# Antibody mutations against a Burkholderiales addiction module antidote protein

The site on this addiction module antidote protein posed a mixed chemical problem. Its helices placed acidic side chains, which are costly to strip of water, beside hydrophobic ones that favor burial, with an arginine in a nearby loop.

Target sequence: MAELYRDDPALALDVINDVIAGGDQGELLTVLRQLTQAFGGVQAVAGQAGLNPTQLYRTLSAQGNPALSSLTSILKAMGLRLAVRPI

Starting antibody Fv: VH: QVQLQQSGAELAKPGASVNLSCKASGYTFARYRNHWVKQRPGQGLEWIGYIYPVIDRISYNQQFKDKATLTADKSSSTAYMQLSRLTYEDSSVYYCARIPGFYSTSKYYSNVWGTGTTVTVSS VL: DVLMTQIPLSLPVSLGDQASISCRSSQNIDDDDGRHSLEWYLQKPGQSPKLLIYKISNRYSGVPDRFSGSGSGTDFTLKISRVEAEDLGVYYCFQRDYHHSTFGSGTKLEIK

Computed backbone of the complex, before any changes:
Amino acid sequence: MAELYRDDPALALDVINDVIAGGDQGELLTVLRQLTQAFGGVQAVAGQAGLNPTQLYRTLSAQGNPALSSLTSILKAMGLRLAVRPI
Amino acid sequence: QVQLQQSGAELAKPGASVNLSCKASGYTFARYRNHWVKQRPGQGLEWIGYIYPVIDRISYNQQFKDKATLTADKSSSTAYMQLSRLTYEDSSVYYCARIPGFYSTSKYYSNVWGTGTTVTVSS
Amino acid sequence: DVLMTQIPLSLPVSLGDQASISCRSSQNIDDDDGRHSLEWYLQKPGQSPKLLIYKISNRYSGVPDRFSGSGSGTDFTLKISRVEAEDLGVYYCFQRDYHHSTFGSGTKLEIK
């Protein structure tokens, strides 16, 4: 899975936006876990997001419920930001 | 080369179910959305839905949500559509298609269609 | 869901004519941040649809430059500068987004 995202940087945008548009939180957490591998693994992403690795694992677990600040920090570590658009 | 092979023609009675398959080759199946499209004889195209295997996401046209069930088998690179509770109005050609994502570069921008599967519902 | 209204339903032409086909969406789909794609397809008898134009105005690989797409907001147009015999068939506009996708009703391009 991580290899797919590394081979096609646009795939991450497509997947995240698809899941936000019609998926649920569990699907979003799954996507973020996949992207963590593509962006250098849990250590690198946690460092960039200002989280320790254990905290990142919990945030992205099936039982996770990320605070908005955690989500935005993780996206920023991946070079991404949230944007709001009209429907 | 990128190809979508669709299963053969189906003849079914009203009330039955049929299963259609769409086998992908020449690309990484999980990477792309697989769309299904209906065309009744002499009629236009109707979008049924897609399955996005990389995240196991399915999106349906509301009109087909109780008619069609989309699945995928990543190990065989095959998308499936089950049509249930068939009526005469389900007699159509059904296409599968690989349609690119919204951020795809020209390298990954490839639009590929199967040749269609004819389903005939008759008594 | 977005409705796509396609005009005309039938377009009789002579070879060499310019042809123009319109498509109107019920909602604004001119979103250049990648949430939508407005596409044009040609379907010849007995064949699967073939992509001509994606994201309003980009010609798909191998599509002749006599095909051009334009439009914004809710109004979109496909033009064929000089119709050739191989261009005959049914043209569909198609809008995609992450939730729902919709084909127009089709325009049959046929000889007068």

All structures and outcomes here reflect a computer model's reading of the interface, and none came from an experiment. Numbering is sequential along each chain rather than by an antibody scheme. Antibody residues are marked VH or VL, and unmarked residues belong to the target. Each mutant was built on and compared with the running best, initially the starting Fv.

## VH Y52V

VH Tyr52, in CDR-H2, lay against Val15 and Asp18. Predicted binding was greatly reduced with valine. The mutant could not be placed reliably, perhaps because valine was too short to cover this helix face.

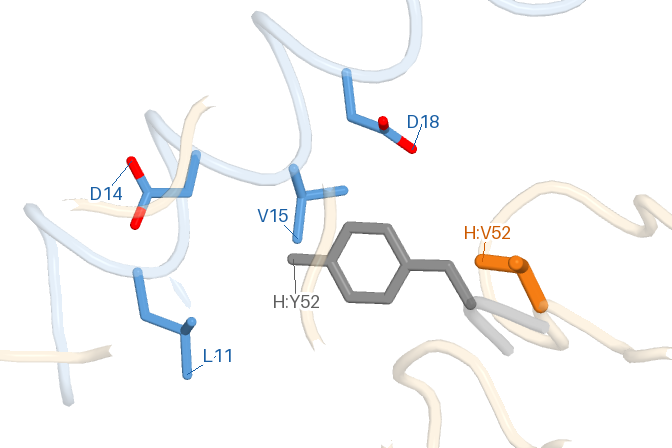
VH Y52V with Leu11, Asp14, Val15 and Asp18, showing the old side chain in gray, the new in orange and target residues in blue. Dashes in these pictures mark polar contacts in a single prediction; the text goes by what most predictions agree on, which may be fewer bonds.

## VL R35N

VL Arg35, in CDR-L1, hydrogen-bonded to the Pro86 backbone and touched the similarly charged Arg85. The mutation was predicted to be tolerated. Asparagine made no lasting contact, so relief from repulsion may have offset the lost bond.

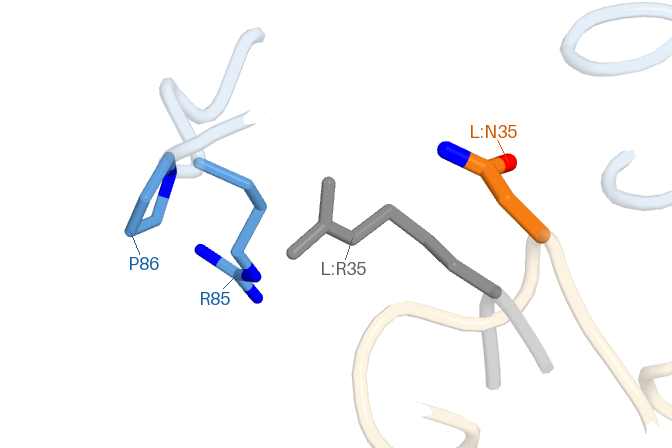
VL R35N with Arg85 and Pro86.

## VH D56N + VH S104G

VH Asp56 in CDR-H2 had no persistent contact, and VH Ser104 in CDR-H3 grazed Ala10. Predicted binding was unchanged. Both positions stayed peripheral, although VL His99 gained a hydrogen bond to the Gly22 backbone.

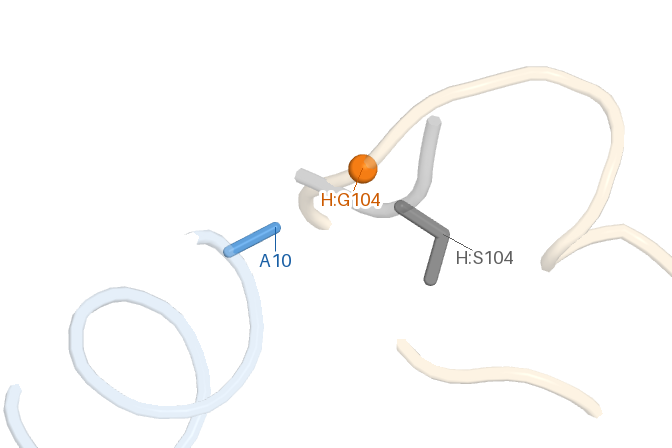
VH S104G with Ala10.

## VH Y52K

Lysine replaced the VH Tyr52 ring that covered Val15 and Asp18. The calculation disfavored it. VH Lys52 formed a salt bridge with Asp18, but the VH Arg33–Asp14 bridge and VH Tyr103–Asn17 hydrogen bond disappeared. Charge seemed a poor substitute for an aromatic surface.

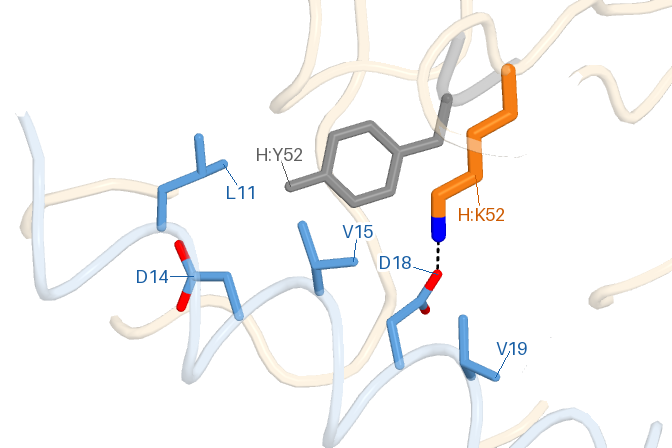
VH Y52K with Leu11, Asp14, Val15, Asp18 and Val19.

## VH R33H + VH R57Y

VH Arg33 in CDR-H1 formed salt bridges with Asp14 and Asp18, and VH Arg57 in CDR-H2 with Asp18. The pair was predicted to be severely damaging. No dependable pose emerged, suggesting that these aspartates needed positive partners, though neither mutation was tested alone.

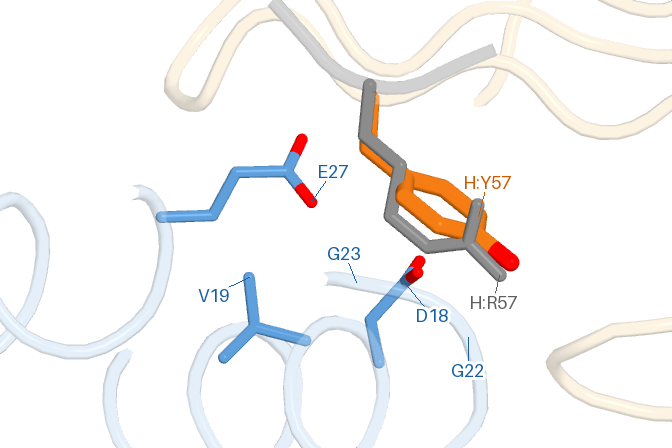
VH R57Y, laid onto the earlier pose, with Asp18, Val19, Gly22, Gly23 and Glu27.

## VH Y52W

Tryptophan took the place of VH Tyr52 over Val15 and Asp18. It was expected to enhance affinity, and this mutant became the running best. The indole kept both contacts and added Leu11 and Asp14. Taken with valine and lysine, this suggested a preference for a broad aromatic face.

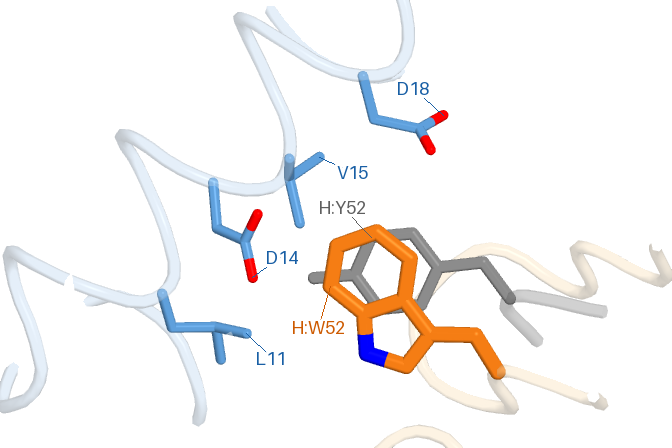
VH Y52W with Leu11, Asp14, Val15 and Asp18.

## VH V54I

VH Val54, in CDR-H2, nestled against Met1, Tyr5 and Leu11. Isoleucine left predicted binding unchanged. It touched the same residues while VH Trp52 lost Leu11, so the extra carbon apparently brought no net gain.

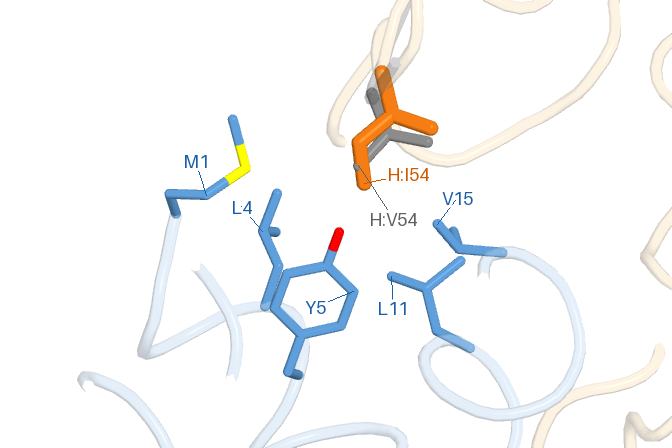
VH V54I with Met1, Leu4, Tyr5, Leu11 and Val15.

## VH R31S + VL D33P

VH Arg31 in CDR-H1 paired with Asp8 and touched Leu11, while VL Asp33 in CDR-L1 rested against Arg85. The calculation tolerated both changes together. Only the Leu11 contact survived, implying that the others were dispensable in this design.

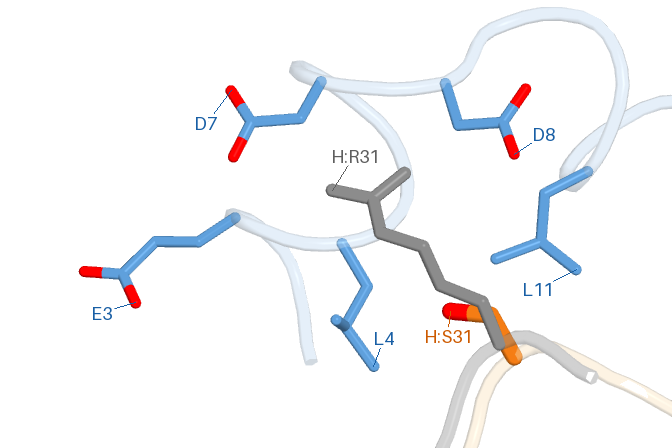
VH R31S with Glu3, Leu4, Asp7, Asp8 and Leu11.

## VH R31Y + VL D32Y + VL R35F + VL H99N

VH Arg31 engaged Asp8 and Leu11, and VL Arg35 bonded to the Pro86 backbone. VL Asp32 (CDR-L1) brushed Arg85, and VL His99 (CDR-L3) brushed Ala21 and Gly22. This mutant was expected to reduce affinity sharply.

The pose shifted, with VH Tyr31 on Met1 and Leu4, VL Phe35 on Ala21, VL Tyr32 just reaching Ile87 and VL Asn99 disengaged. The VH Ile55–Val15 and VH Tyr103–Asn17 contacts were lost. The new rings may have been hard to accommodate together.

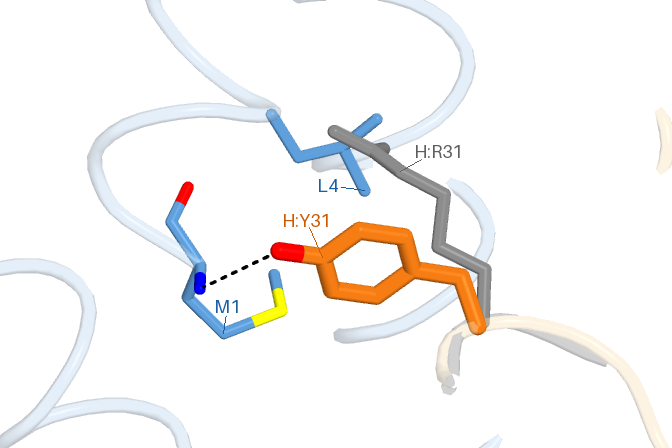
VH R31Y with Met1 and Leu4, the old binder laid onto the new pose.

## VL D32F

VL Asp32 only skimmed Arg85. With phenylalanine, predicted binding was unchanged. The ring found no stable partner, which probably explained the indifference.

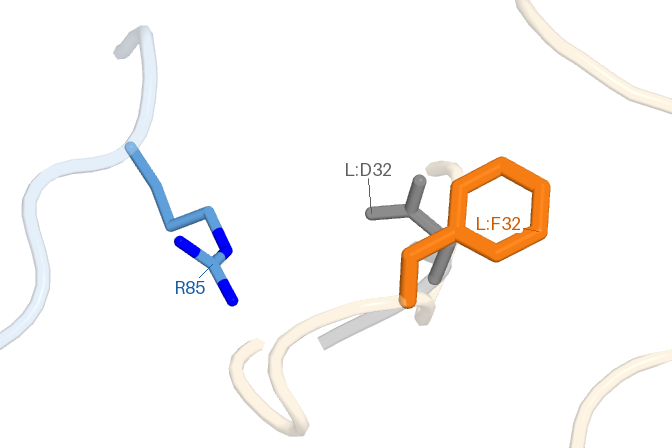
VL D32F with Arg85.

## VL D32P + VL Y98F

VL Asp32 grazed Arg85, and VL Tyr98 in CDR-L3 lay on Asn17 and Asp18. The combination was predicted to be tolerated. VL Pro32 lost contact, while VL Phe98 kept both partners and added Ala21, so the hydroxyl seemed unnecessary. VL His99 gained hydrogen bonds to Asp18 and contact with Ala21, without evident benefit.

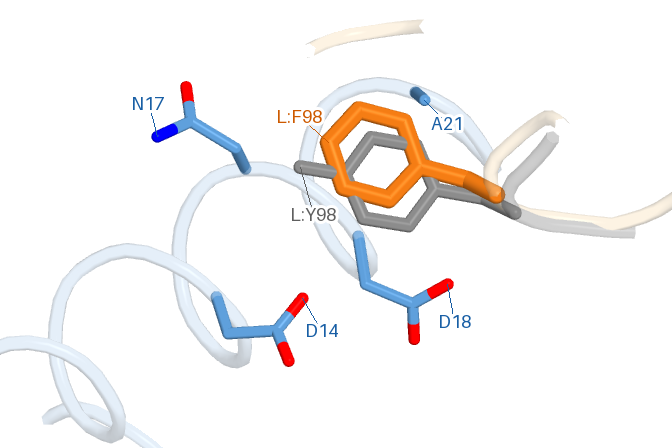
VL Y98F with Asp14, Asn17, Asp18 and Ala21.

## VL H99R

VL His99 made glancing contact with Ala21 and Gly22. Arginine was neither favored nor disfavored by the calculation. It formed a salt bridge with Glu27, and small gains appeared elsewhere, possibly offset by VH Trp52 losing Leu11 and VH Ile55 losing Val15.

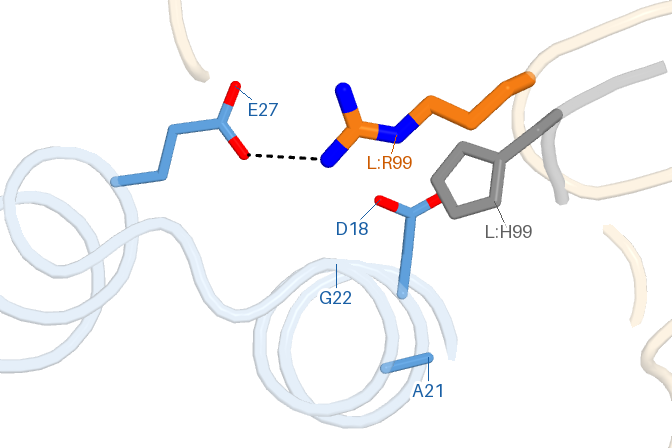
VL H99R with Asp18, Ala21, Gly22 and Glu27.

## VH I55T + VL D33K

VH Ile55 in CDR-H2 leaned on Val15, and VL Asp33 on Arg85. Predicted binding was reduced. Both contacts persisted, but VL Lys33 put a positive charge beside Arg85, and VH Arg31 lost Leu11. Repulsion, the more polar threonine or both could have been responsible.

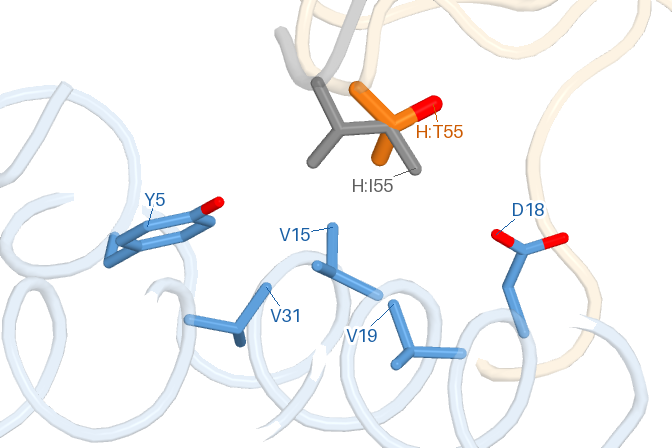
VH I55T with Tyr5, Val15, Asp18, Val19 and Val31.

## VH A30I + VH N34L + VH V54I + VL H99R

In CDR-H1, VH Ala30 grazed Leu4 and VH Asn34 had no regular partner. VH Val54 touched Met1, Tyr5 and Leu11, and VL His99 skimmed Ala21 and Gly22. The set was predicted to be advantageous and became the running best.

VH Ile30 settled against Met1 and Leu4, while VH Leu34 remained uninvolved. VH Ile54 added a backbone hydrogen bond to Gln34, and VL Arg99 paired with Glu27. The VH Trp52–Leu11 and VH Ile55–Val15 contacts again dropped out. Since VH V54I and VL H99R had each been neutral, fuller hydrophobic burial near Met1 was a plausible explanation, but no mutant isolated it.

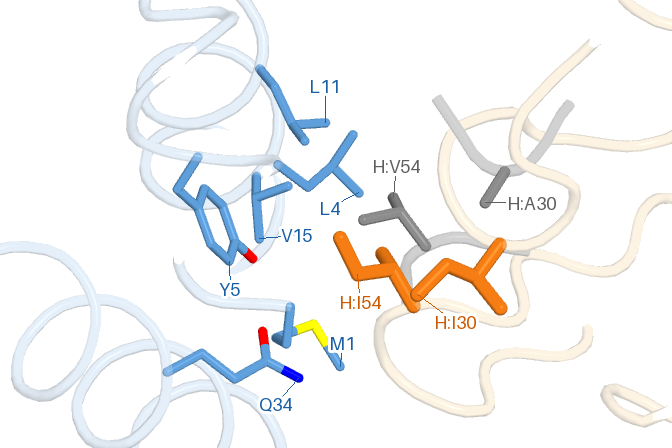
VH V54I + VH A30I with Met1, Leu4, Tyr5, Leu11, Val15 and Gln34.

## VH I55P

VH Ile55 now lightly touched Val15, Val19, Glu27, Val31 and Gln34. Proline was expected to reduce affinity. It grazed only Val15 and Asp18, and the VH Thr28–Leu4, VH Arg33–Asp18 and VH Ile54–Gln34 interactions vanished. Its constrained backbone may have distorted CDR-H2.

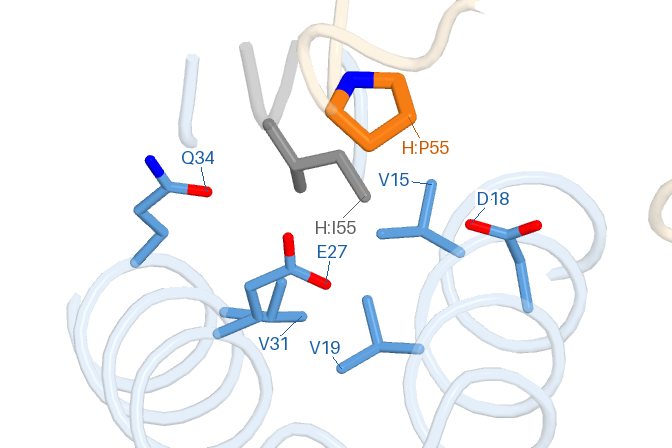
VH I55P with Val15, Asp18, Val19, Glu27, Val31 and Gln34.

## VH F102R + VL D32F

VH Phe102 in CDR-H3 made a backbone hydrogen bond to Asp14, while VL Asp32 had no lasting contact. Predicted binding was improved, and the mutant became the running best.

VL Phe32 now lay against Arg85 and Pro86, whereas VH Arg102 had no consistent partner. VH Tyr103 traded Leu13, Asp14 and its Asn17 hydrogen bond for contact with Asp18 and Ala21, and VH Ile54 reached Val15. VL D32F alone had been neutral in an earlier design, so the gain may have depended on this rearrangement or on added positive charge near an acidic surface.

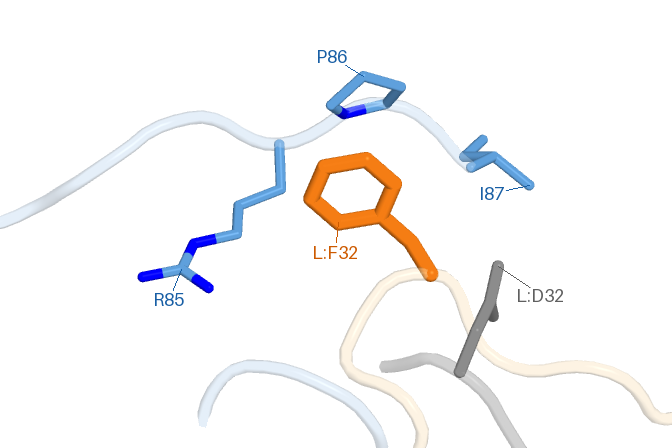
VL D32F with Arg85, Pro86 and Ile87, the old binder laid onto the new pose.

## VH R31V + VH I54Y

VH Arg31 bridged Asp8 and Asp14 and touched Leu11. VH Ile54 contacted Met1, Tyr5, Leu11 and Val15, with its backbone bonded to Gln34. The calculation strongly disfavored this mutant.

VH Val31 touched Met1, Leu4 and Leu11 but could form no salt bridges. VH Tyr54 hydrogen-bonded to Tyr5 and lost Leu11, while VH Ile30 lost Met1 and Leu4. Crowding and lost charge pairing were both possible causes.

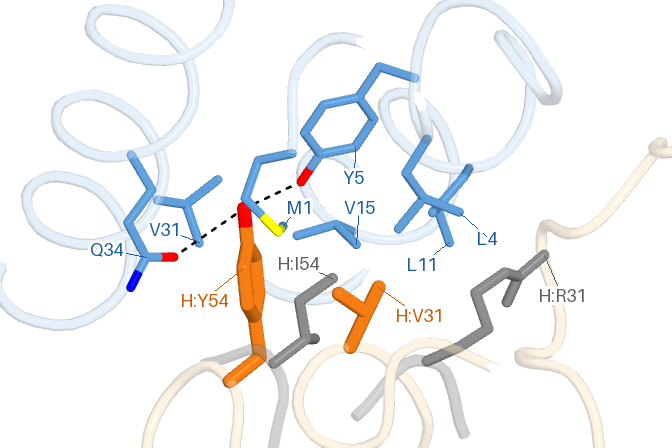
VH I54Y + VH R31V with Met1, Leu4, Tyr5, Leu11, Val15, Val31 and Gln34.

## VH R31D

This mutation reversed the charge of VH Arg31, the partner of Asp8, Asp14 and Leu11. It was predicted to be highly damaging. Aspartate kept only Leu11, and VH Ile54 lost Val15. Because serine had been tolerated in an earlier double mutant, repulsion from the target's aspartates probably mattered beyond the lost bridges.

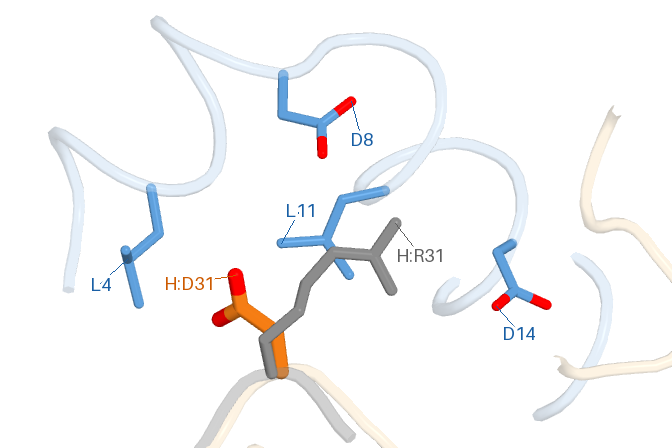
VH R31D with Leu4, Asp8, Leu11 and Asp14.

## The resulting design

The best design overall carried VH A30I + VH N34L + VH Y52W + VH V54I + VH F102R + VL D32F + VL H99R. Its predicted binding was greatly improved over the start, and its interface was modelled with confidence.

Final sequence: VH: QVQLQQSGAELAKPGASVNLSCKASGYTFIRYRLHWVKQRPGQGLEWIGYIWPIIDRISYNQQFKDKATLTADKSSSTAYMQLSRLTYEDSSVYYCARIPGRYSTSKYYSNVWGTGTTVTVSS VL: DVLMTQIPLSLPVSLGDQASISCRSSQNIDDFDGRHSLEWYLQKPGQSPKLLIYKISNRYSGVPDRFSGSGSGTDFTLKISRVEAEDLGVYYCFQRDYRHSTFGSGTKLEIK

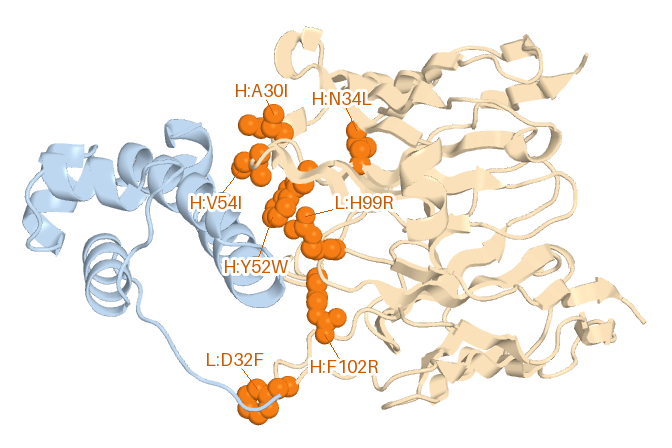
The whole final complex, with the target in pale blue, the binder in pale orange and side chains differing from the start as orange spheres.

## What the predictions favored

The predictions favored hydrophobic contact ringed by positive charge. The clearest preference was a large aromatic at VH 52, over Val15 and Asp18. Isoleucines at VH 30 and 54 covered the patch formed by Met1, Leu4, Tyr5, Leu11 and Val15. Arginines at VH 31, 33 and 57 and VL 99 paired with Asp8, Asp14, Asp18 and Glu27, although not every bridge mattered alone. Aromatics at VH 103 and VL 98 flanked Ala21, while VL Phe32 and VL Asp33 suited Arg85.

The single mutations to avoid were valine or lysine at VH 52, proline at VH 55 and aspartate at VH 31. Combined mutations also argued, less directly, against tyrosine at VH 54, lysine at VL 33 and removing the arginines at VH 33 and 57 together.